Side chains in the design of a nanobody against a winged helix-turn-helix protein

The target was a winged helix-turn-helix domain-containing protein from Coriobacteriales.

Target sequence: MNGRPVELARKDFDIVALLAKRPGQVFDRAMVHDLAWDEPGDPSVVTEHIRRIRRAFAQAGCETDPIATQWGVGYSWRA

Starting nanobody, numbered sequentially along the chain: DVQLVESGGGLVQPGGSLRLSCAASESIFSGNNMAWYRQGPGEQRELVAVIPTGGFSVYADSVKGRFTISRDNAKNMVYLLMSNLRPEDTAVYYCNRLDEEPWGQGTQVTVSS

Structure prediction before any mutation:
């Protein structure tokens, strides 16, 4: 699996980098938006970005989704 | 006492290839997701590729299909194989554990005809 490419648009890539920096830390949608975007906006867009990221990992053959949804709270990178 | 040393940069013509290396201390490398960044003239440092400890490599769209990140956990090394280089890839390249101190001095890559 090492070196298998997952190619992401810039914003999706920025979100991956944010989550992967602190494995296990839960980021709610507002935190993801605040940290990955340079200006205020609607945090609800984060859900679509997470879906696209997950699709990209699945297409690359990732058996385990590296992003966990913490019900009612947010998202984390699996530790 | 914690160090990152990037190497392998140089002057290359468009379409050329380079392989960058990063030697990291165990405290920086072990157990951490690693990444390559680059900083072009007058630009902010941008993330180029990420290699998680046990996961897939992840790339910025701008380098899609041209760059390959890899790691050697036994040697605490991270690599970036760059192919089909373009003038816009000209930058100082840094490896890091995802935007945390310390940073190395970087290695200059210049793509010019």
């Amino acid at each position: 699996m090492n070196g298998r490419p997952v190619e992401l648009a810039r914003k999706d890539f920025d979100i991956v980098a944010l989550l992967a920096k602190r494995p296990g830390q839960v980021f709610d949608r507002a935190m993801v938006h605040d940290l990955a975007w340079d200006e205020p906006g609607d945090p609800s867009v984060v859900t679509e970005h997470i879906r696209r990221i997950r699709r990209a990992f699945a297409q690359a053959g990732c058996e385990t989704d590296p992003i966990a949804t913490q019900w009612g709270v947010g998202y984390s990178w699996r530790a | 006492d914690v160090q990152l040393v990037e190497s392998g940069g140089g002057l290359v013509q468009p379409g050329g290839s380079l392989r960058l290396s990063c030697a990291a201390s165990e405290s920086i490398f072990s157990g951490n997701n690693m990444a390559w960044y680059r900083q072009g003239p007058g630009e902010q440092r941008e993330l180029v590729a990420v290699i998680p400890t046990g996961g897939f490599s992840v790339y910025a769209d701008s380098v899609k299909g041209r760059f390959t990140i890899s790691r050697d956990n036994a040697k605490n090394m991270v690599y970036l194989l760059m192919s089909n280089l373009r003038p816009e890839d000209t930058a100082v390249y840094y490896c890091n554990r995802l935007d945390e101190e310390p940073w190395g001095q970087g290695t200059q890559v210049t793509v010019s005809s």

All structures and effects on binding described here were computed, and none was measured in an experiment.

The first candidate combined N33H in the binder's CDR1 with D99A in CDR3, and was predicted to impair binding. An amide became an imidazole ring and a negative charge was removed. Neither the starting design nor this variant could be placed reliably on the target, so contacts offered no explanation. The starting design remained the baseline, the best design so far.

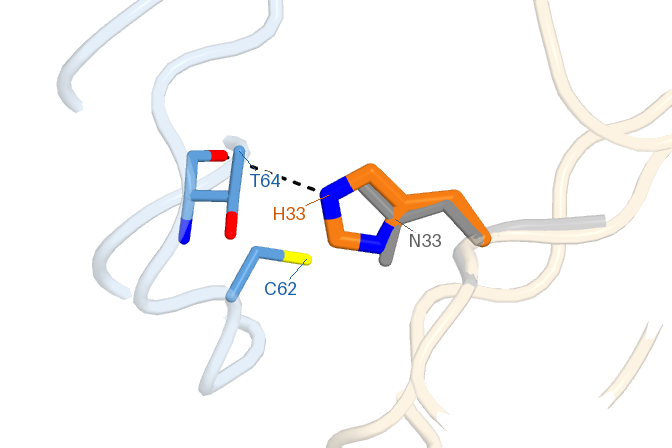
N33H near target Cys62 and Thr64, with the old binder laid onto the new pose; in close-ups the old side chain is gray, the new one orange and target residues blue. Only one of the repeated predictions is pictured each time, with dashes for its possible hydrogen bonds; the description keeps to bonds found in a majority of the models.

With D99N alone, predicted binding was weaker. Asparagine keeps roughly the shape of aspartate without its charge, so the charge may have been useful. The pose was still too uncertain to identify a partner for it, and the baseline stood.

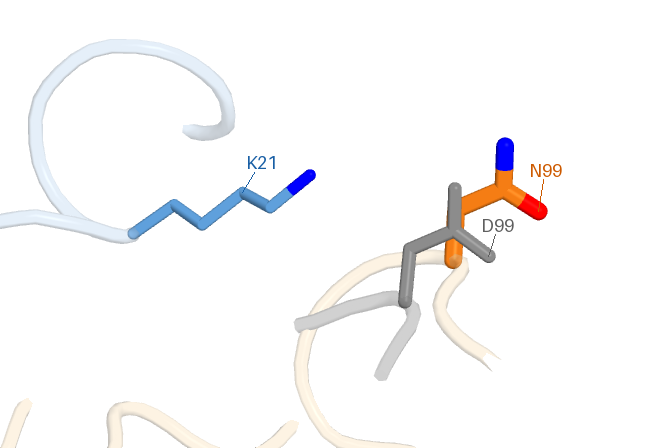
D99N shown with target Lys21.

N33R together with S57G, in CDR2, was predicted to be deleterious. The pair added a long cationic side chain to one loop and backbone flexibility to another. With no dependable pose before or after, neither substitution could be singled out, and both were dropped.

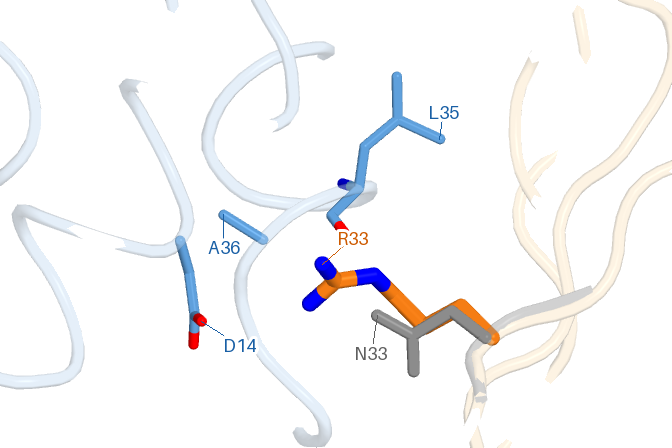
N33R near target Asp14, Leu35 and Ala36, with the old binder laid onto the new pose.

When Y59F in CDR2 was paired with E101D in CDR3, the modelled interaction got stronger. A well-defined pose emerged in which binder Phe59 lay against target Pro5, while its backbone formed hydrogen bonds with the backbone of target Val6 and Leu8. Binder Asp101 had no persistent contact with the target. Losing the tyrosine hydroxyl may have suited the nonpolar proline, but the substitutions were not tested separately. Both entered the new baseline.

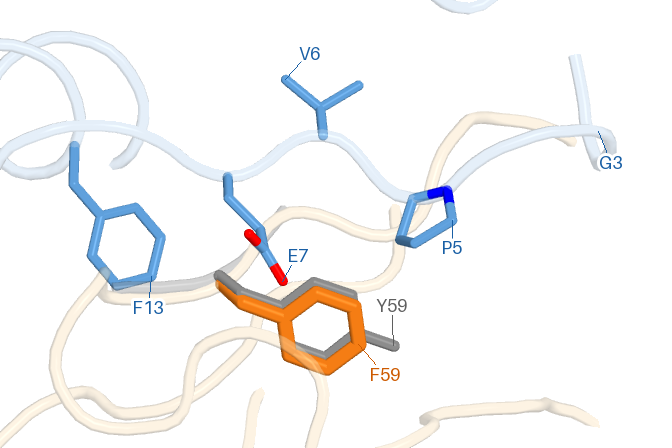
Y59F shown with target Gly3, Pro5, Val6, Glu7 and Phe13.

N33Q with S57G was predicted to destabilize the complex greatly. In the baseline, binder Asn33 hydrogen-bonded to the backbone of Ala20 in a target helix, and binder Ser57 paired backbone to backbone with target Val6. The variant had no well-defined pose. The longer glutamine may have overshot its partner, or glycine may have loosened the paired segment. Neither was kept.

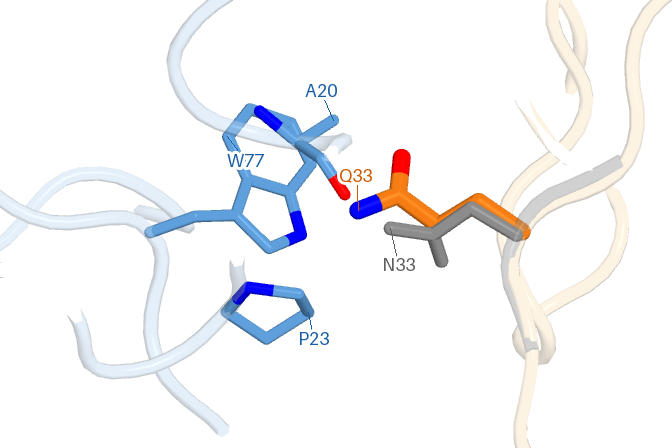
N33Q near target Ala20, Pro23 and Trp77, with the variant laid onto the earlier pose.

L98G, in CDR3, made predicted binding much weaker. Binder Leu98 had rested against Ala20 and Lys21 of the target helix, and with glycine the docking became uncertain. A leucine can cover both an alanine methyl group and the hydrocarbon stem of a lysine, so removing it probably stripped away useful nonpolar surface. Leu98 stayed.

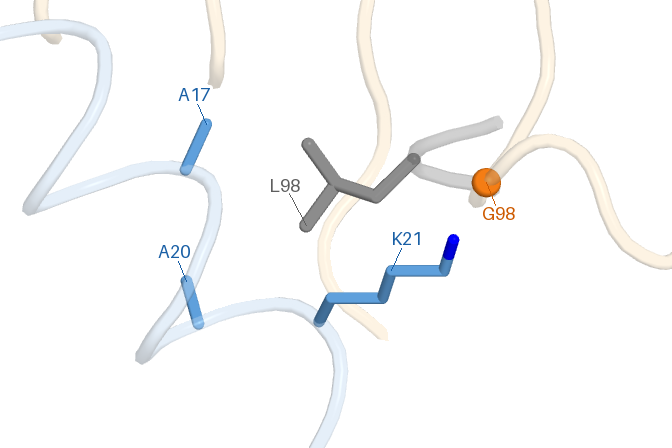
L98G near target Ala17, Ala20 and Lys21, with the variant laid onto the earlier pose.

The CDR3 charge reversal E100K was predicted to be neutral. Binder Glu100 had touched target Lys21 and formed a salt bridge with Arg22, whereas the lysine hydrogen-bonded to the backbone of Lys21. Elsewhere, binder Gly55, Ser57 and Lys64 gained contacts with target Arg4, Gly3 and Leu8, respectively. Binder Glu46 and Leu47 lost their hold on target Arg10, and binder Val50 left target Phe13. Either the salt bridge contributed little or these shifts offset its loss. The baseline kept Glu100.

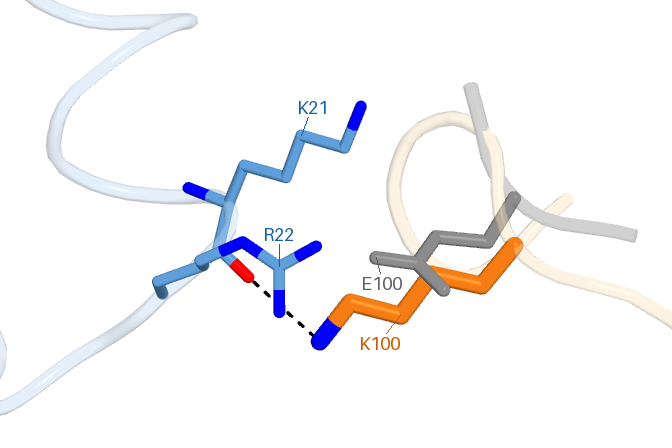
E100K shown with target Lys21 and Arg22.

G55W, in CDR2, was predicted to impair binding. Binder Gly55 had only grazed target Met1 and Asn2, and the tryptophan variant could not be positioned with certainty. The indole may have lacked room, or the loop may have needed a backbone shape that glycine adopts most easily. The substitution was discarded.

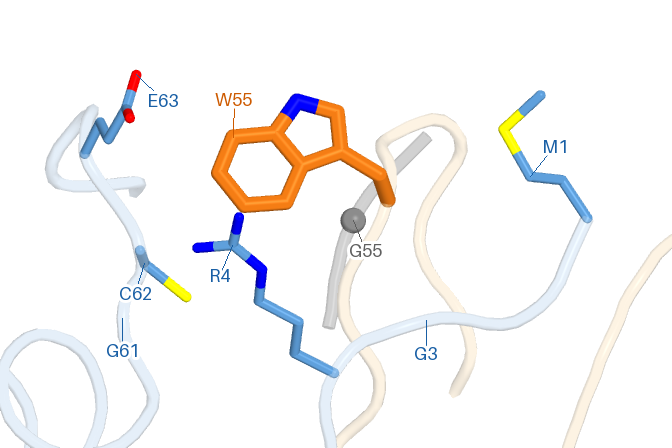
G55W shown with target Met1, Gly3, Arg4, Gly61, Cys62 and Glu63.

For F56R in CDR2 with the reversion F59Y, the modelled interaction got far weaker. Binder Phe56 had nestled among target Met1, Val6, Phe57 and Cys62, and binder Phe59 had lain against Pro5, but the variant had no settled pose. A charged guanidinium group would plausibly suit that hydrophobic patch poorly, although the restored hydroxyl at position 59 could also have contributed. The baseline was unchanged.

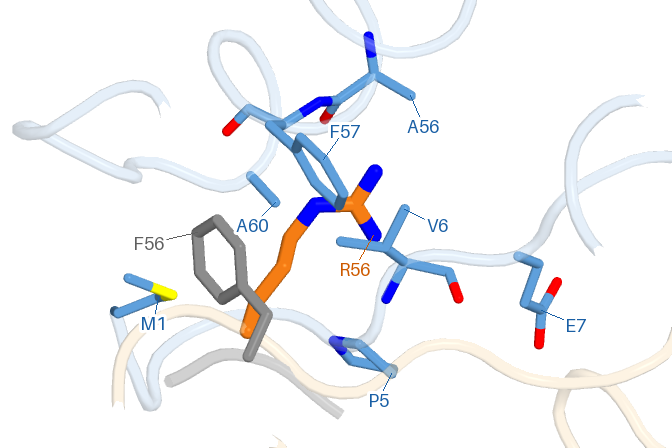
F56R near target Met1, Val6, Phe57 and Ala60, with the variant laid onto the earlier pose.

F56M left predicted binding about the same. The methionine kept contact with target Val6 and Cys62, and exchanged Met1 and Phe57 for Gly3, Arg4 and Ala60. Binder Val58 now reached target Phe57, while the links from binder Glu46 and Leu47 to target Arg10 disappeared. This suggested that the site needed a nonpolar side chain but not necessarily a ring. Phe56 was retained.

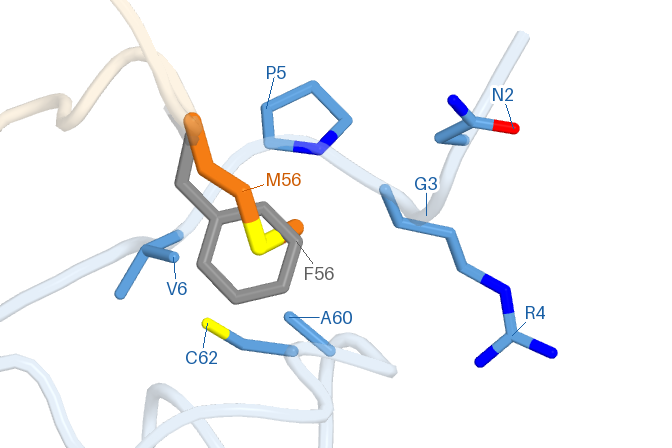
F56M shown with target Gly3, Arg4, Val6, Ala60 and Cys62.

Combining F59W with L98Y was predicted to be strongly deleterious. Both substitutions enlarged interface residues, one beside target Pro5 and the other beside target Ala20 and Lys21, and the model no longer gave a trustworthy pose. Crowding at either site was a possible cause, and neither was carried forward.

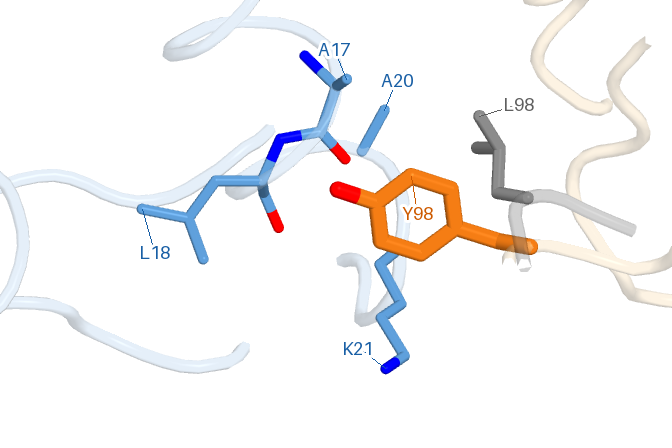
L98Y shown with target Ala17, Leu18, Ala20 and Lys21.

With F59G, the modelled interaction was essentially unchanged. The contact with target Pro5 vanished, as did one between binder Lys64 and target Glu7, but the backbone hydrogen bonds to target Val6 and Leu8 survived. The ring therefore seemed dispensable, which made its packing an unlikely explanation for the earlier gain from Y59F with E101D. The baseline kept Phe59.

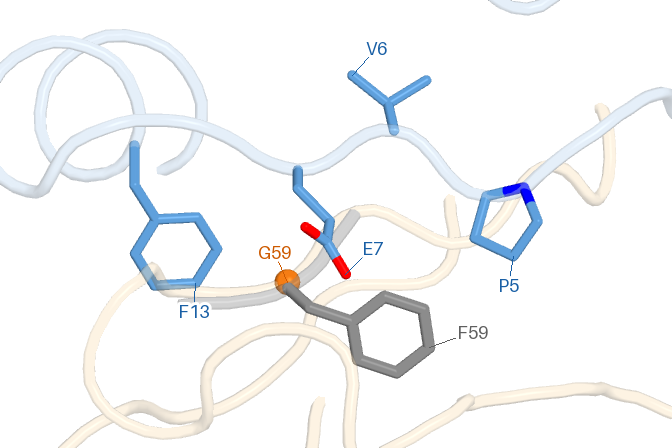
F59G shown with target Pro5, Val6, Glu7 and Phe13.

F56Y with S57V made predicted binding far weaker. The baseline's hydrophobic contacts at binder Phe56 and its backbone pairing from Ser57 to target Val6 gave way to an uncertain pose. The tyrosine hydroxyl may have lacked a partner in the nonpolar patch, or the branched valine may have crowded the target loop. The pair was rejected without the two effects being separated.

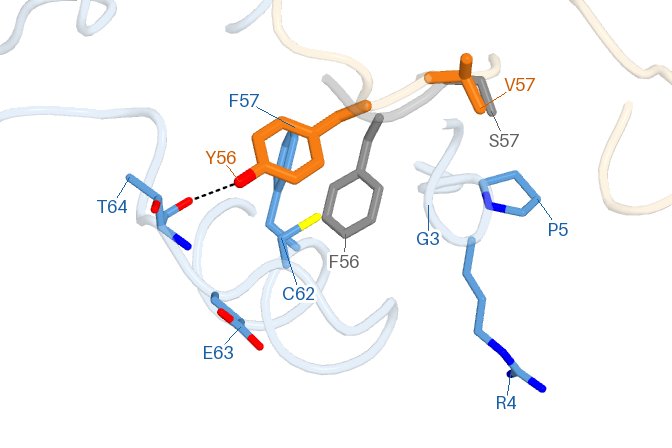
F56Y and S57V shown with target Gly3, Arg4, Pro5, Phe57 and Cys62.

P52F, in CDR2, was predicted to stabilize the complex greatly. Binder Pro52 had touched only Trp77, on a target strand. The phenylalanine kept that contact and extended to Val16, Ala20 and Phe57 on the target's helices, apparently filling a hydrophobic pocket that proline had left mostly empty. Binder Gly55, Ser57 and Lys64 also gained contacts along the target's N-terminal loop, while Glu46 and Leu47 released target Arg10 and Val50 left target Phe13. The same shifts had accompanied E100K without benefit, which pointed to the new ring as the source of the gain. This candidate became the baseline.

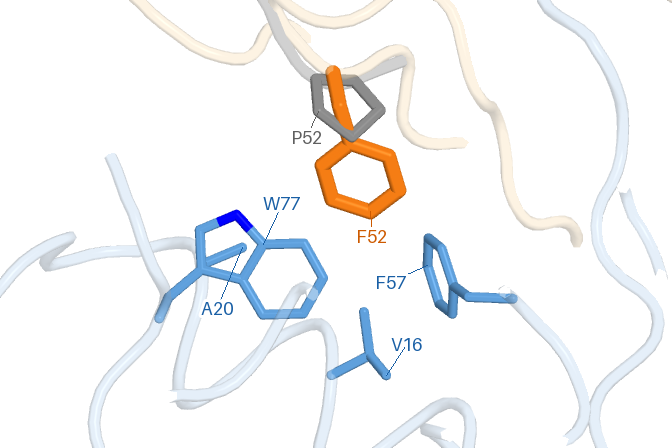
P52F shown with target Val16, Ala20, Phe57 and Trp77.

L98I had no appreciable effect on predicted binding. Isoleucine met target Ala20 and Lys21 just as leucine had. Taken with the glycine result, this implied that nonpolar bulk mattered more here than the position of the branch. Leu98 remained in the baseline.

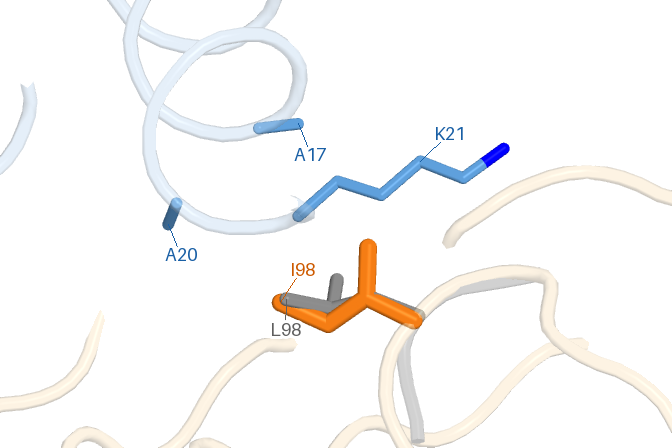
L98I shown with target Ala17, Ala20 and Lys21.

G55T was predicted to impair binding severely. The threonine preserved the backbone hydrogen bond that binder Gly55 made with target Arg4 and even added a contact with target Met1, so the contacts did not account for the loss. Because tryptophan had also been unfavorable, a reasonable inference was that a side chain here strained or crowded the loop. Glycine was kept.

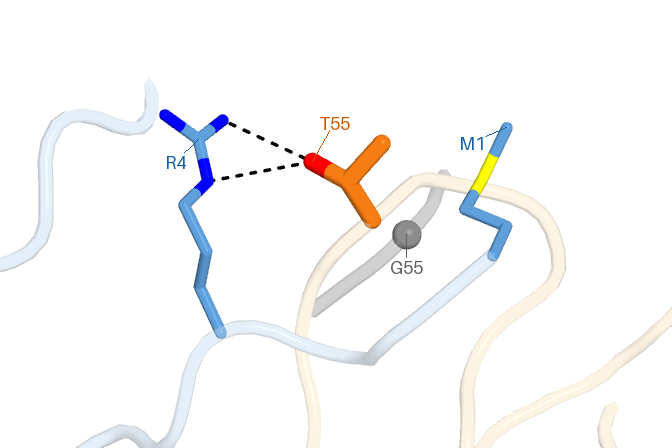
G55T shown with target Met1 and Arg4.

With S30R, in CDR1, predicted binding was stronger. Neither the serine nor the arginine made a lasting contact with the target, so any effect was presumably indirect, perhaps through loop conformation or overall charge. The substitution was carried forward.

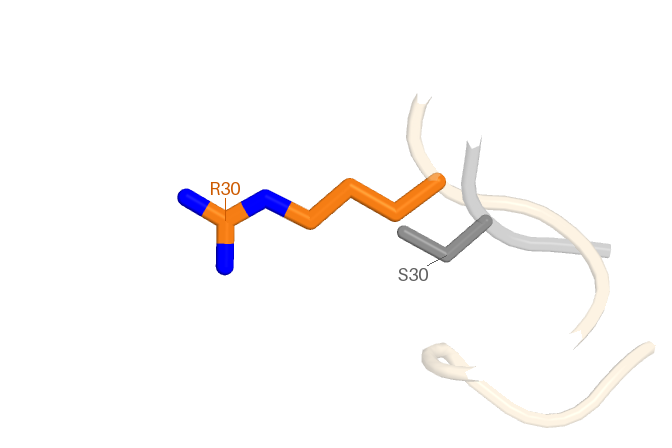
S30R, with no target residue close enough to be drawn.

The best design overall carried S30R, P52F, Y59F and E101D. Its predicted binding was far stronger than that of the starting nanobody, and its modelled interface was well defined.

Final sequence: DVQLVESGGGLVQPGGSLRLSCAASESIFRGNNMAWYRQGPGEQRELVAVIFTGGFSVFADSVKGRFTISRDNAKNMVYLLMSNLRPEDTAVYYCNRLDEDPWGQGTQVTVSS

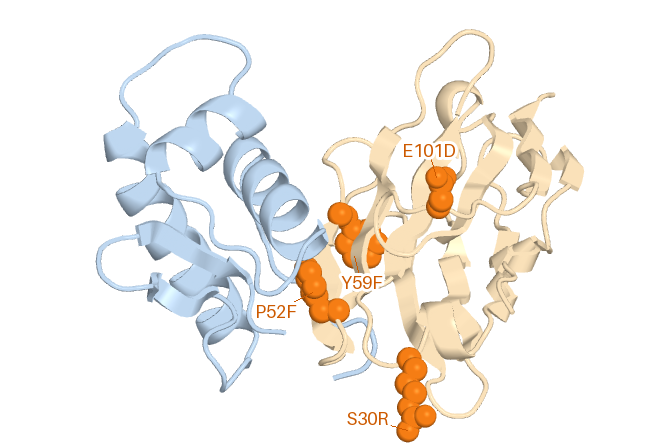
The whole final complex, with the target pale blue, the binder pale orange and the side chains that differ from the start as orange spheres.

On this target, the predictions favored hydrophobic packing from CDR2 above all. Binder position 52 did better with phenylalanine than with proline, reaching target Val16, Ala20, Phe57 and Trp77. Position 56 accepted phenylalanine or methionine against target Val6 and Cys62. Beside these, binder Gly55 and Ser57 hydrogen-bonded to the backbone of the target's N-terminal loop. Position 59 tolerated phenylalanine or glycine, and binder Leu47, Val58 and Ala60 covered target Phe13 in the final model.

Along the target helix, the predictions favored leucine or isoleucine at binder position 98, against Ala20 and Lys21. They also supported keeping binder Asn33, which bonded to the backbone of target Ala20, and Asp99, which formed a salt bridge with target Lys21 in the final model. An acid at position 100 appeared optional, and Arg30 was favored without touching the target.

The clearest things to avoid, by these predictions, were bulky or branched side chains at binder position 55, glycine at 98 and loss of the charge at 99. Arginine or tyrosine at 56, larger rings at 59 or 98, and replacements for Asn33 or Ser57 also deserved caution, although these were seen only in combined substitutions.